# A nanobody against a halobacterial FeoA protein

A histidine sits on a short helix of our target, a FeoA family protein from Halobacteria. Its ring can both form hydrogen bonds and pack against nonpolar groups. Aspartates and an arginine lie nearby, and an exposed strand completes the site. All structures and binding effects here are computed estimates, untested by experiment.

Target: MGVTTSARRLSGVNAGQRVRIRTVPDDDVRAHLLRIGLLDGPVTCRSRISNGPVIVERNGTTVALGASVADRITVSSDAD

Starting nanobody: QVQLQESGGGLVQAGGSLRLSCAVSGSISSIKVMGWYRQAPGKQREFVASIFGDIAFAYRDSVKGRFTISRDNAKNTVYLQMNSLKPEDTAVYYCNAYGRRRGKGGRGYDYWGQGTQVTVSS

Folding the sequences together gives this model.
């Protein structure tokens, strides 16, 4: 099988980086992020506190995601 | 069914504060996300703020730092505390609930209140 190491967790993204959200395992969280416009393109990580919430921003909307949720979300670089 | 009833709107001077309330009744356990949207005359309805349990909070950037969404589970009520109000915040504010109805394959449904007018004078 091929190596699938290209996926990163949202909790591991540094402040200032732009990433695309790839998977959101919780269906309710995924539906919500889609509804408020975070899944249509790259988000910018505005801040990240170790073992704390991750703050992302896109299209004039800022979202604080709890650490546990962010740990389960996979992302890729904007260049993908 | 879920019913939403907004209250707390009114006329306020720029720089003032208002607290909107949204009382929720009916099939409350099915609700996953609560939020506020607003619509000014001649404009499309726009997102303001949302709360997803303890999991996520979201704000429109133009209200971030001035508005706070919160929830009181004992009263089944969601609040929008609006501070430092500006004339551009003038709109009808709508409470929104998103959840799944049992027996419908788990598809999500939106519920909307009737709206409450907020008018901010300069």
């Amino acid at each position: 099988m091929g190596v699938t190491t290209s996926a990163r967790r949202l909790s591991g993204v540094n402040a200032g980086q732009r990433v695309r959200i790839r998977t959101v395992p919780d269906d309710d969280v995924r539906a919500h992020l889609l509804r408020i416009g975070l899944l249509d393109g790259p988000v910018t990580c505005r801040s990240r506190i170790s073992n704390g919430p991750v703050i992302v921003e896109r299209n004039g909307t800022t979202v604080a995601l709890g650490a546990s949720v962010a740990d389960r979300i996979t992302v890729s670089s904007d260049a993908d | 069914q879920v019913q939403l009833q907004e209250s707390g709107g009114g006329l306020v001077q720029a720089g003032g504060s208002l607290r909107l309330s949204c009382a929720v009744s009916g099939s409350i356990s099915s609700i996953k996300v609560m939020g506020w949207y607003r619509q000014a005359p001649g404009k499309q309805r726009e997102f303001v703020a949302s709360i997803f349990g303890d999991i996520a909070f979201a704000y429109r950037d133009s209200v971030k730092g001035r508005f706070t969404i919160s929830r009181d589970n004992a009263k089944n009520t969601v609040y929008l505390q609006m501070n430092s109000l500006k004339p551009e915040d003038t709109a009808v504010y709508y409470c929104n609930a998103y959840g799944r109805r049992r027996g419908k394959g788990g598809r999500g449904y939106d519920y909307w209140g009737q709206g409450t007018q907020v008018t901010v004078s300069s």

Numbering is sequential along each chain, not by an antibody scheme. Mutations always refer to the binder. Each variant is built on the current lead, initially the starting nanobody, and compared with it.

## The helix and its acidic end

S50Q lengthens a CDR2 serine that hydrogen-bonds to the histidine, target H32. The predicted effect on binding is a large reduction. No reliable bound arrangement emerges, perhaps because glutamine needs more room than this spot offers.

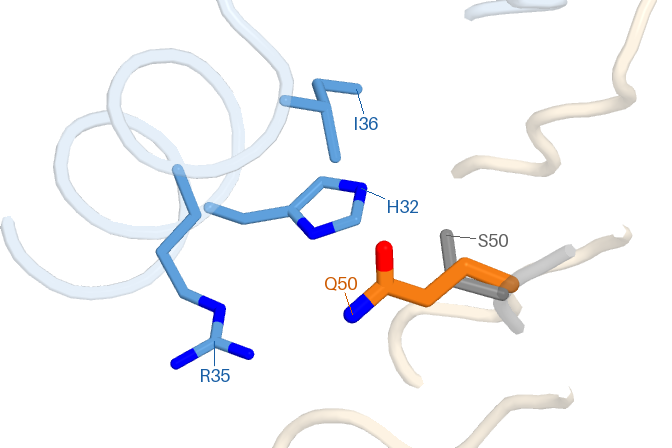
S50Q near target H32, R35 and I36, with the old side chain gray, the new one orange and target residues blue. Here and below, any dashes link polar atoms that lie close in one sampled model; the text follows the consensus of the predictions, so the two can differ.

K32R+Y98F+G108Y changes CDR1 and CDR3. Binder K32 forms a salt bridge with target D28, Y98 lies against target A31 and R35, and G108 has no lasting contact. Once these mutations are made, the modeled interaction is strengthened, and this becomes the current lead.

Binder R32 pairs with both target D26 and D28, as its broad charged tip allows, and F98 adds packing on target H32. Y108 hydrogen-bonds around target D27 and D28 and rests on D28 and A31, while binder Y37 gains a hydrogen bond to target R35. Fuller coverage of the helix probably helps, but we cannot credit any single mutation.

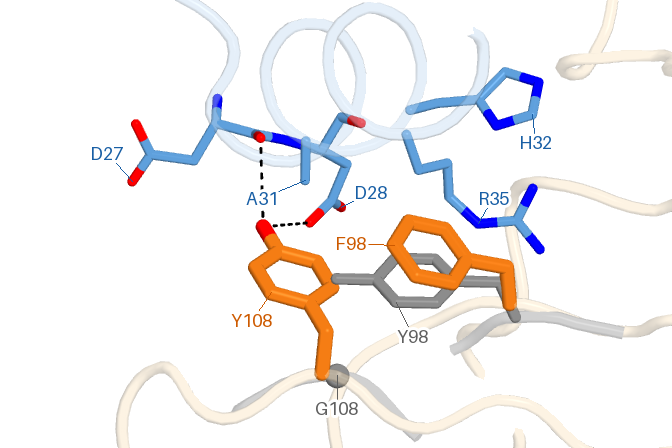
Y98F and G108Y with target D27, D28, A31, H32 and R35.

R32E+F57R+R100A removes the arginines that pair with target D26 and D28, and replaces a phenylalanine whose backbone bonds to target A64. Bearing these mutations, the binder is predicted to bind much less strongly. Binder R57 keeps the backbone bond, but E32 puts negative charge beside target D28, A100 offers that aspartate only a backbone bond, and Y108 lets go of it. Trading attraction for repulsion is a likely cause.

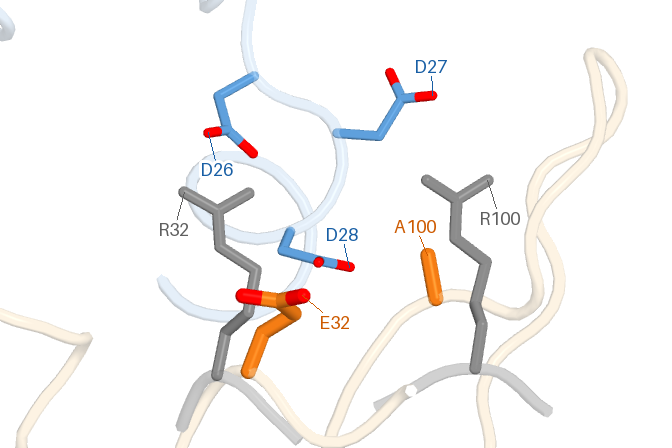
R32E and R100A with target D26, D27 and D28.

## CDR2 between helix and strand

R32W+F52Y+Y59D alters the same CDR1 arginine, a phenylalanine resting on target D28 and V29, and a tyrosine whose backbone pairs with target T62. This binder is expected to bind far more weakly than the current lead. Y52 gains a hydrogen bond to target D26, but W32 finds no stable partner and D59 hardly reaches target T62. The backbone bonds to target A64 and G66 also vanish as binder F57 shifts onto the helix. Lost strand pairing and salt bridges probably outweigh the gains.

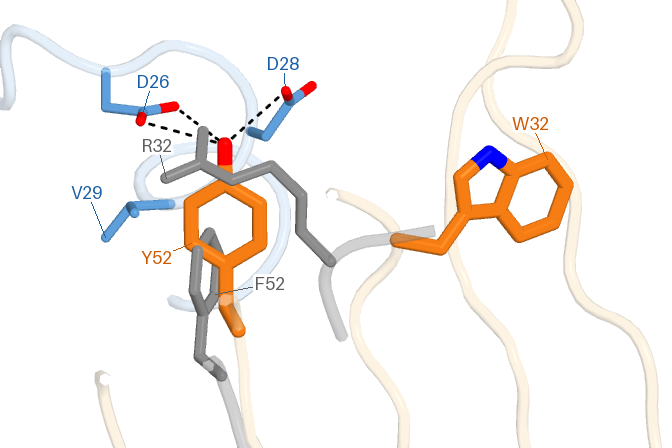
F52Y and R32W with target D26, D28 and V29.

Y59H changes only the residue paired with target T62. Predicted affinity sinks below the current lead. The backbone bond survives, so the contacts leave the loss unexplained.

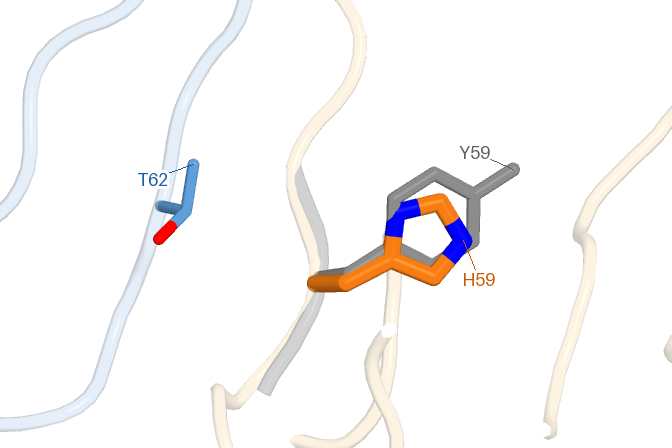
Y59H with target T62.

I55Y replaces an isoleucine that touches target V69 and bonds through its backbone to target G66. The computed effect on binding is an improvement, and this is the new current lead. Y55 keeps the backbone bond but loses the V69 contact. Binder F52 leaves target D28 and gains L33 and L65, binder V33 reaches target D28, and R100 gives up its salt bridge there. The benefit may be indirect, with CDR2 settling better against nonpolar residues.

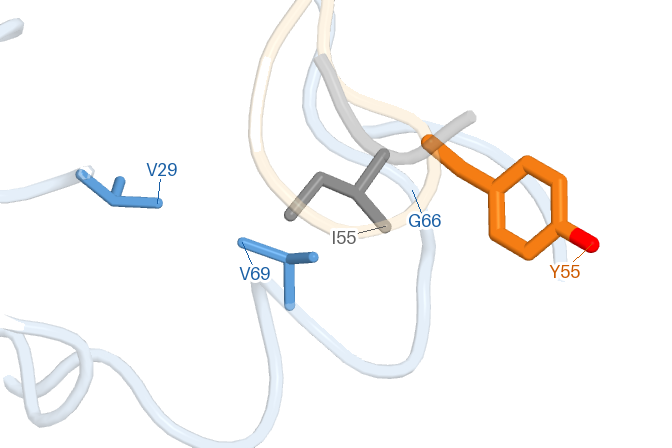
I55Y with target V29, G66 and V69.

## Around the histidine

S50K puts a long, charged side chain where serine bonds to and packs against target H32. Once it is made, the predicted interaction is severely undermined. The model gives no convincing complex, which again suggests limited space.

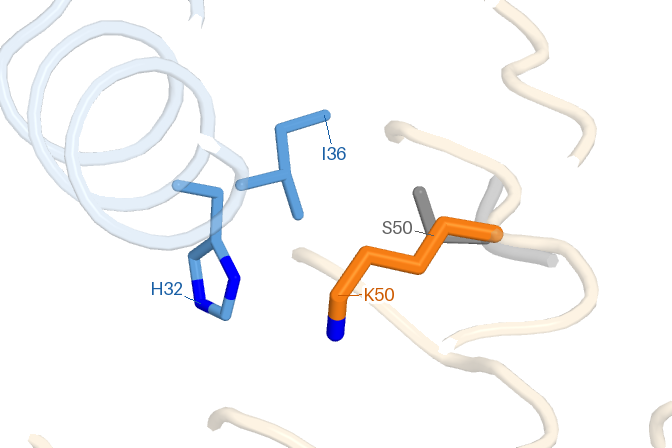
S50K near target H32 and I36.

S50N+Y55L+F57L+N96Q changes that serine, the residues paired with target G66 and A64, and an asparagine hydrogen-bonded to target R35. With these mutations, the binder is expected to bind much less strongly. Its placement becomes uncertain. The change at binder position 50 is a suspect, but the mutations cannot be separated.

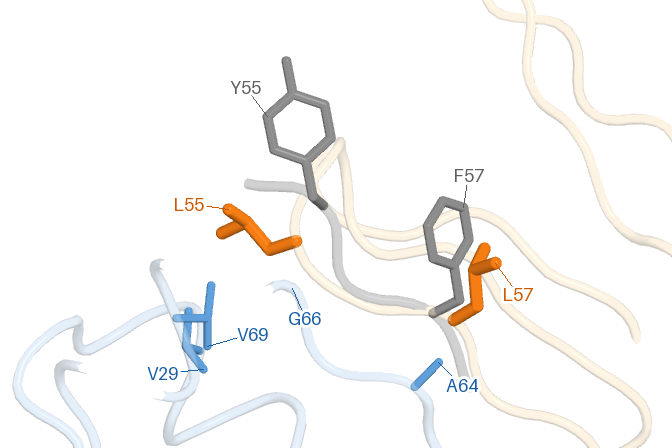
Y55L and F57L near target V29, A64, G66 and V69.

A56L enlarges an alanine that touches target L65. This binder is predicted to bind about as strongly as the current lead, which stays. L56 adds packing on target V63, while binder F52 loses target L33 and S50 loses its packing on target H32. The leucine seems to fit, with gains and losses roughly canceling.

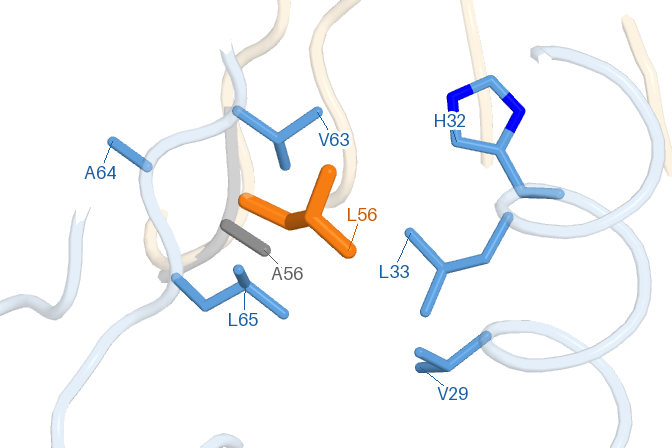
A56L with target V29, H32, L33, V63, A64 and L65.

S50T adds just a methyl group to the serine facing target H32. Predicted affinity falls far below the current lead. T50 keeps both the hydrogen bond and the packing, while contacts shift elsewhere, including the loss of binder F52 from target L65. These changes do not readily explain so large a drop, though a tight fit that disfavors even a small branch is plausible.

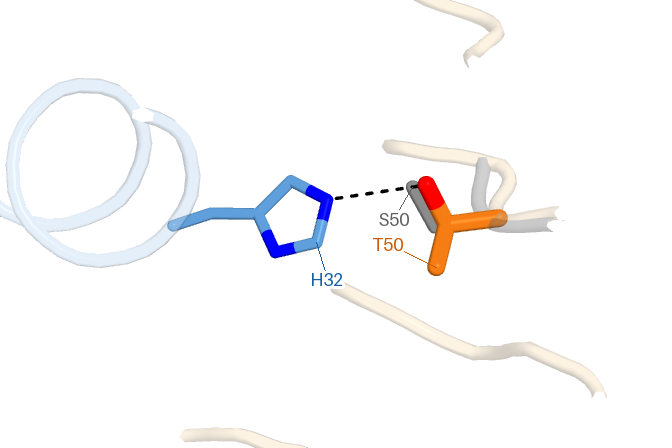
S50T with target H32.

## The helix face and its flanking loops

S30G+D54G+F98E replaces a serine with no persistent contact, an aspartate that grazes target V69 and R72, and the ring covering target A31, H32 and R35. The predicted effect on binding is about neutral, so the lead is unchanged. Neither glycine holds a contact. E98 hydrogen-bonds to target H32 and forms a salt bridge with R35, which may compensate for the lost aromatic surface.

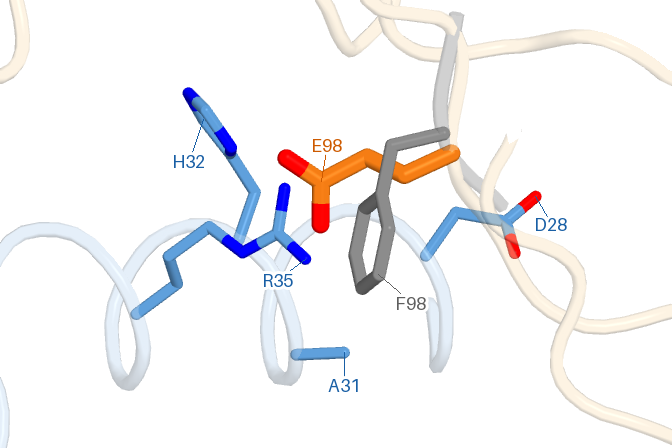
F98E with target D28, A31, H32 and R35.

In F52N+R100N+Y108Q, the outgoing F52 packs on target V29, H32, L33 and L65, R100 pairs with target D27, and Y108 rests on target A31. With all three replaced, the modeled interaction is greatly weakened. N52 retains only target H32, and N100 and Q108 scarcely reach the helix. Smaller, neutral polar residues apparently supply neither the nonpolar cover nor the charge this surface favors.

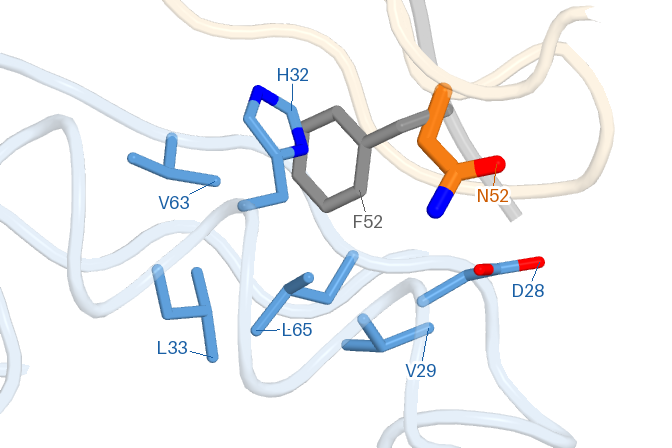
F52N with target D28, V29, H32, L33, V63 and L65.

Y55E+A58G+N96D changes the backbone partner of target G66, an alanine against target V63, and the hydrogen-bond partner of target R35. Bearing these mutations, the binder is predicted to bind far less strongly. D96 gains a salt bridge with target R35, but E55 disengages, G58 loses target V63, and F52 leaves target L33 and L65. A loosened CDR2 probably costs more than the new charge pair returns.

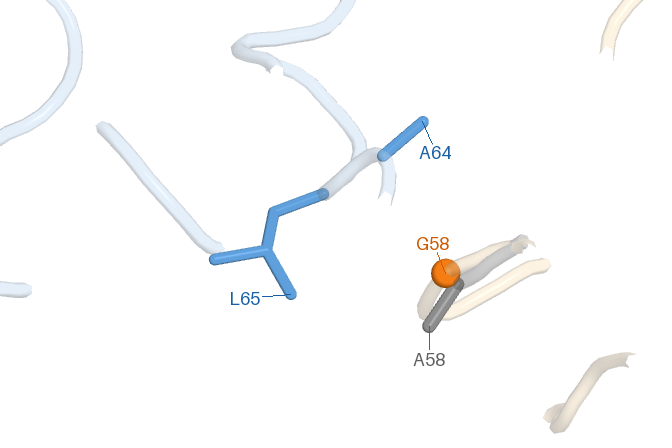
A58G with target A64 and L65, the old binder superimposed on the new pose.

D54F+A58T+F98Q+Y108E alters the aspartate near target V69 and R72, the alanine on target V63, and both CDR3 rings that touch target A31. This binder is expected to bind much more weakly than the current lead. No dependable pose is found. Glutamate near the target's aspartates or crowding at the strand could contribute, but neither is tested alone.

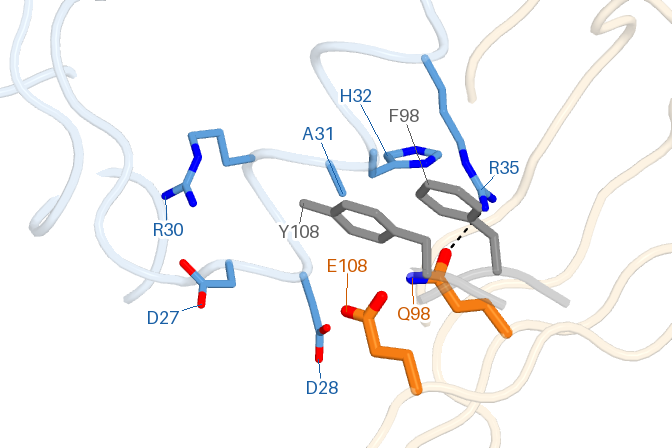
F98Q and Y108E near target D27, D28, R30, A31, H32 and R35.

## The nonpolar patch and the charges beside it

F52L exchanges the ring on target V29, H32, L33 and L65 for a smaller nonpolar side chain. Predicted affinity stays roughly level, and the current lead is kept. L52 packs on target D28 and V29, while binder Y55 gains target V29 and V69. The neighbor seems to make up for lost contact, so an aromatic ring appears optional at binder position 52.

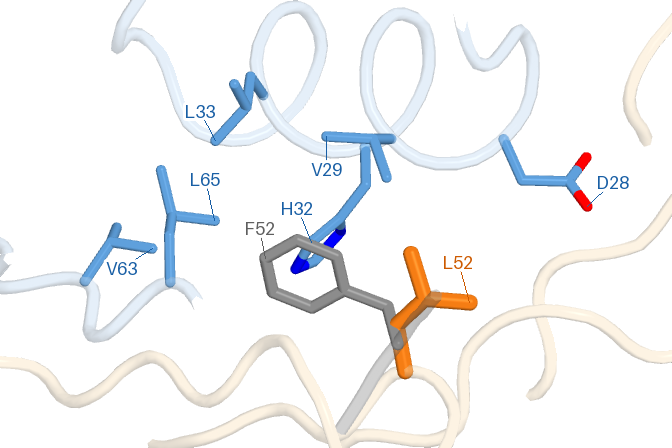
F52L with target D28, V29, H32, L33, V63 and L65.

R32D+V33N+S50D+D110L removes salt bridges to target D26 and R35, a valine on target D28 and H32, and the serine bonded to target H32. The computed effect on binding is a large reduction. No well-defined complex forms. Placing an acid by the target's aspartates and disturbing the histidine's partners are both plausible causes.

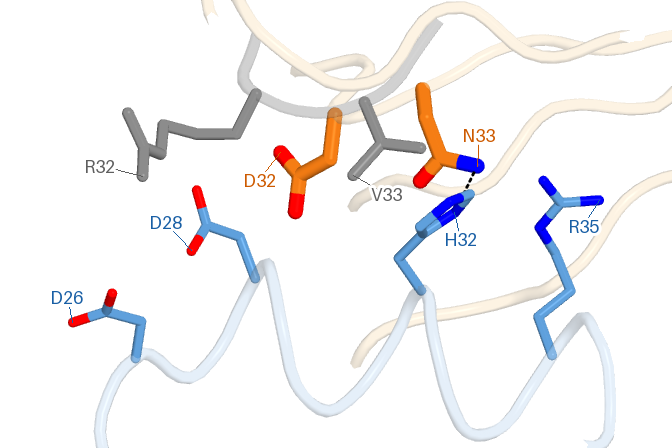
V33N and R32D near target D26, D28, H32 and R35.

F52L+A56L+Y109A+D110S combines the two leucine mutations, at residues that both touch target L65, with changes to a tyrosine lacking stable contact and the aspartate paired with target R35. Once these are made, the predicted interaction is strengthened, and the variant becomes the current lead.

L52 sits on target D28 and V29, while L56 spans target V29, H32, V63 and L65. A109 makes no lasting contact, and S110 only brushes target R35. Each leucine was neutral alone, so they may be complementary, with L56 filling space the phenylalanine vacates. The CDR3 mutations could also contribute.

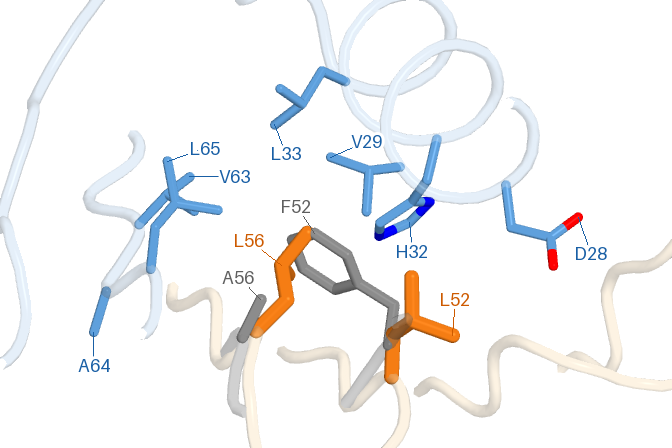
F52L and A56L with target D28, V29, H32, L33, V63, A64 and L65.

## The whole interface

This last lead is the best design overall, carrying K32R+F52L+I55Y+A56L+Y98F+G108Y+Y109A+D110S. It is predicted to bind far better than the start, with a confidently modeled interface.

Final nanobody: QVQLQESGGGLVQAGGSLRLSCAVSGSISSIRVMGWYRQAPGKQREFVASILGDYLFAYRDSVKGRFTISRDNAKNTVYLQMNSLKPEDTAVYYCNAFGRRRGKGGRYASYWGQGTQVTVSS

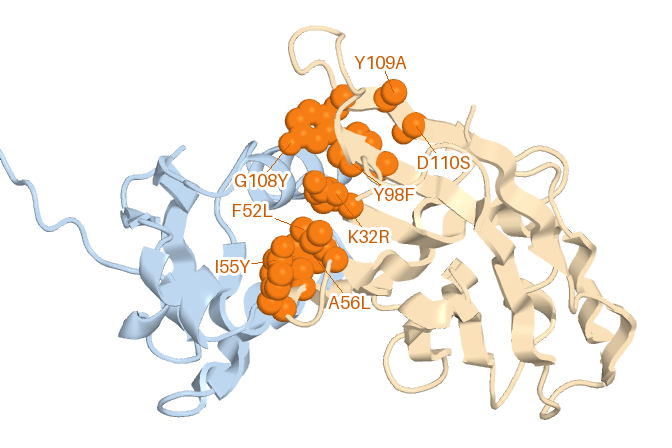
The final complex, with the target pale blue, the binder pale orange and side chains that differ from the start as orange spheres.

At target H32, the predictions favor serine at binder position 50, with V33 and F98 packing alongside. Every variant that replaces the serine fares far worse, even with threonine alone.

Along the target strand, they favor keeping the backbone bonds from binder positions 55, 57, 59 and 61 to target G66, A64, T62 and G60. Tyrosine is preferred over isoleucine at 55 and over histidine at 59, and alanine suits 58. Between strand and helix, nonpolar side chains at binder positions 52 and 56 cover target V29, V63 and L65, with the leucine pair present in the best design.

Target D26, D27 and D28 appear to want positive or hydrogen-bonding partners, supplied by binder R32, R100 and Y108. Target R35 is served by binder Y37, N96 and F98, and its salt bridge to binder position 110 seems dispensable. The predictions argue against acids facing the aspartates, extra bulk at binder position 50, and changes that pull CDR2 off the strand.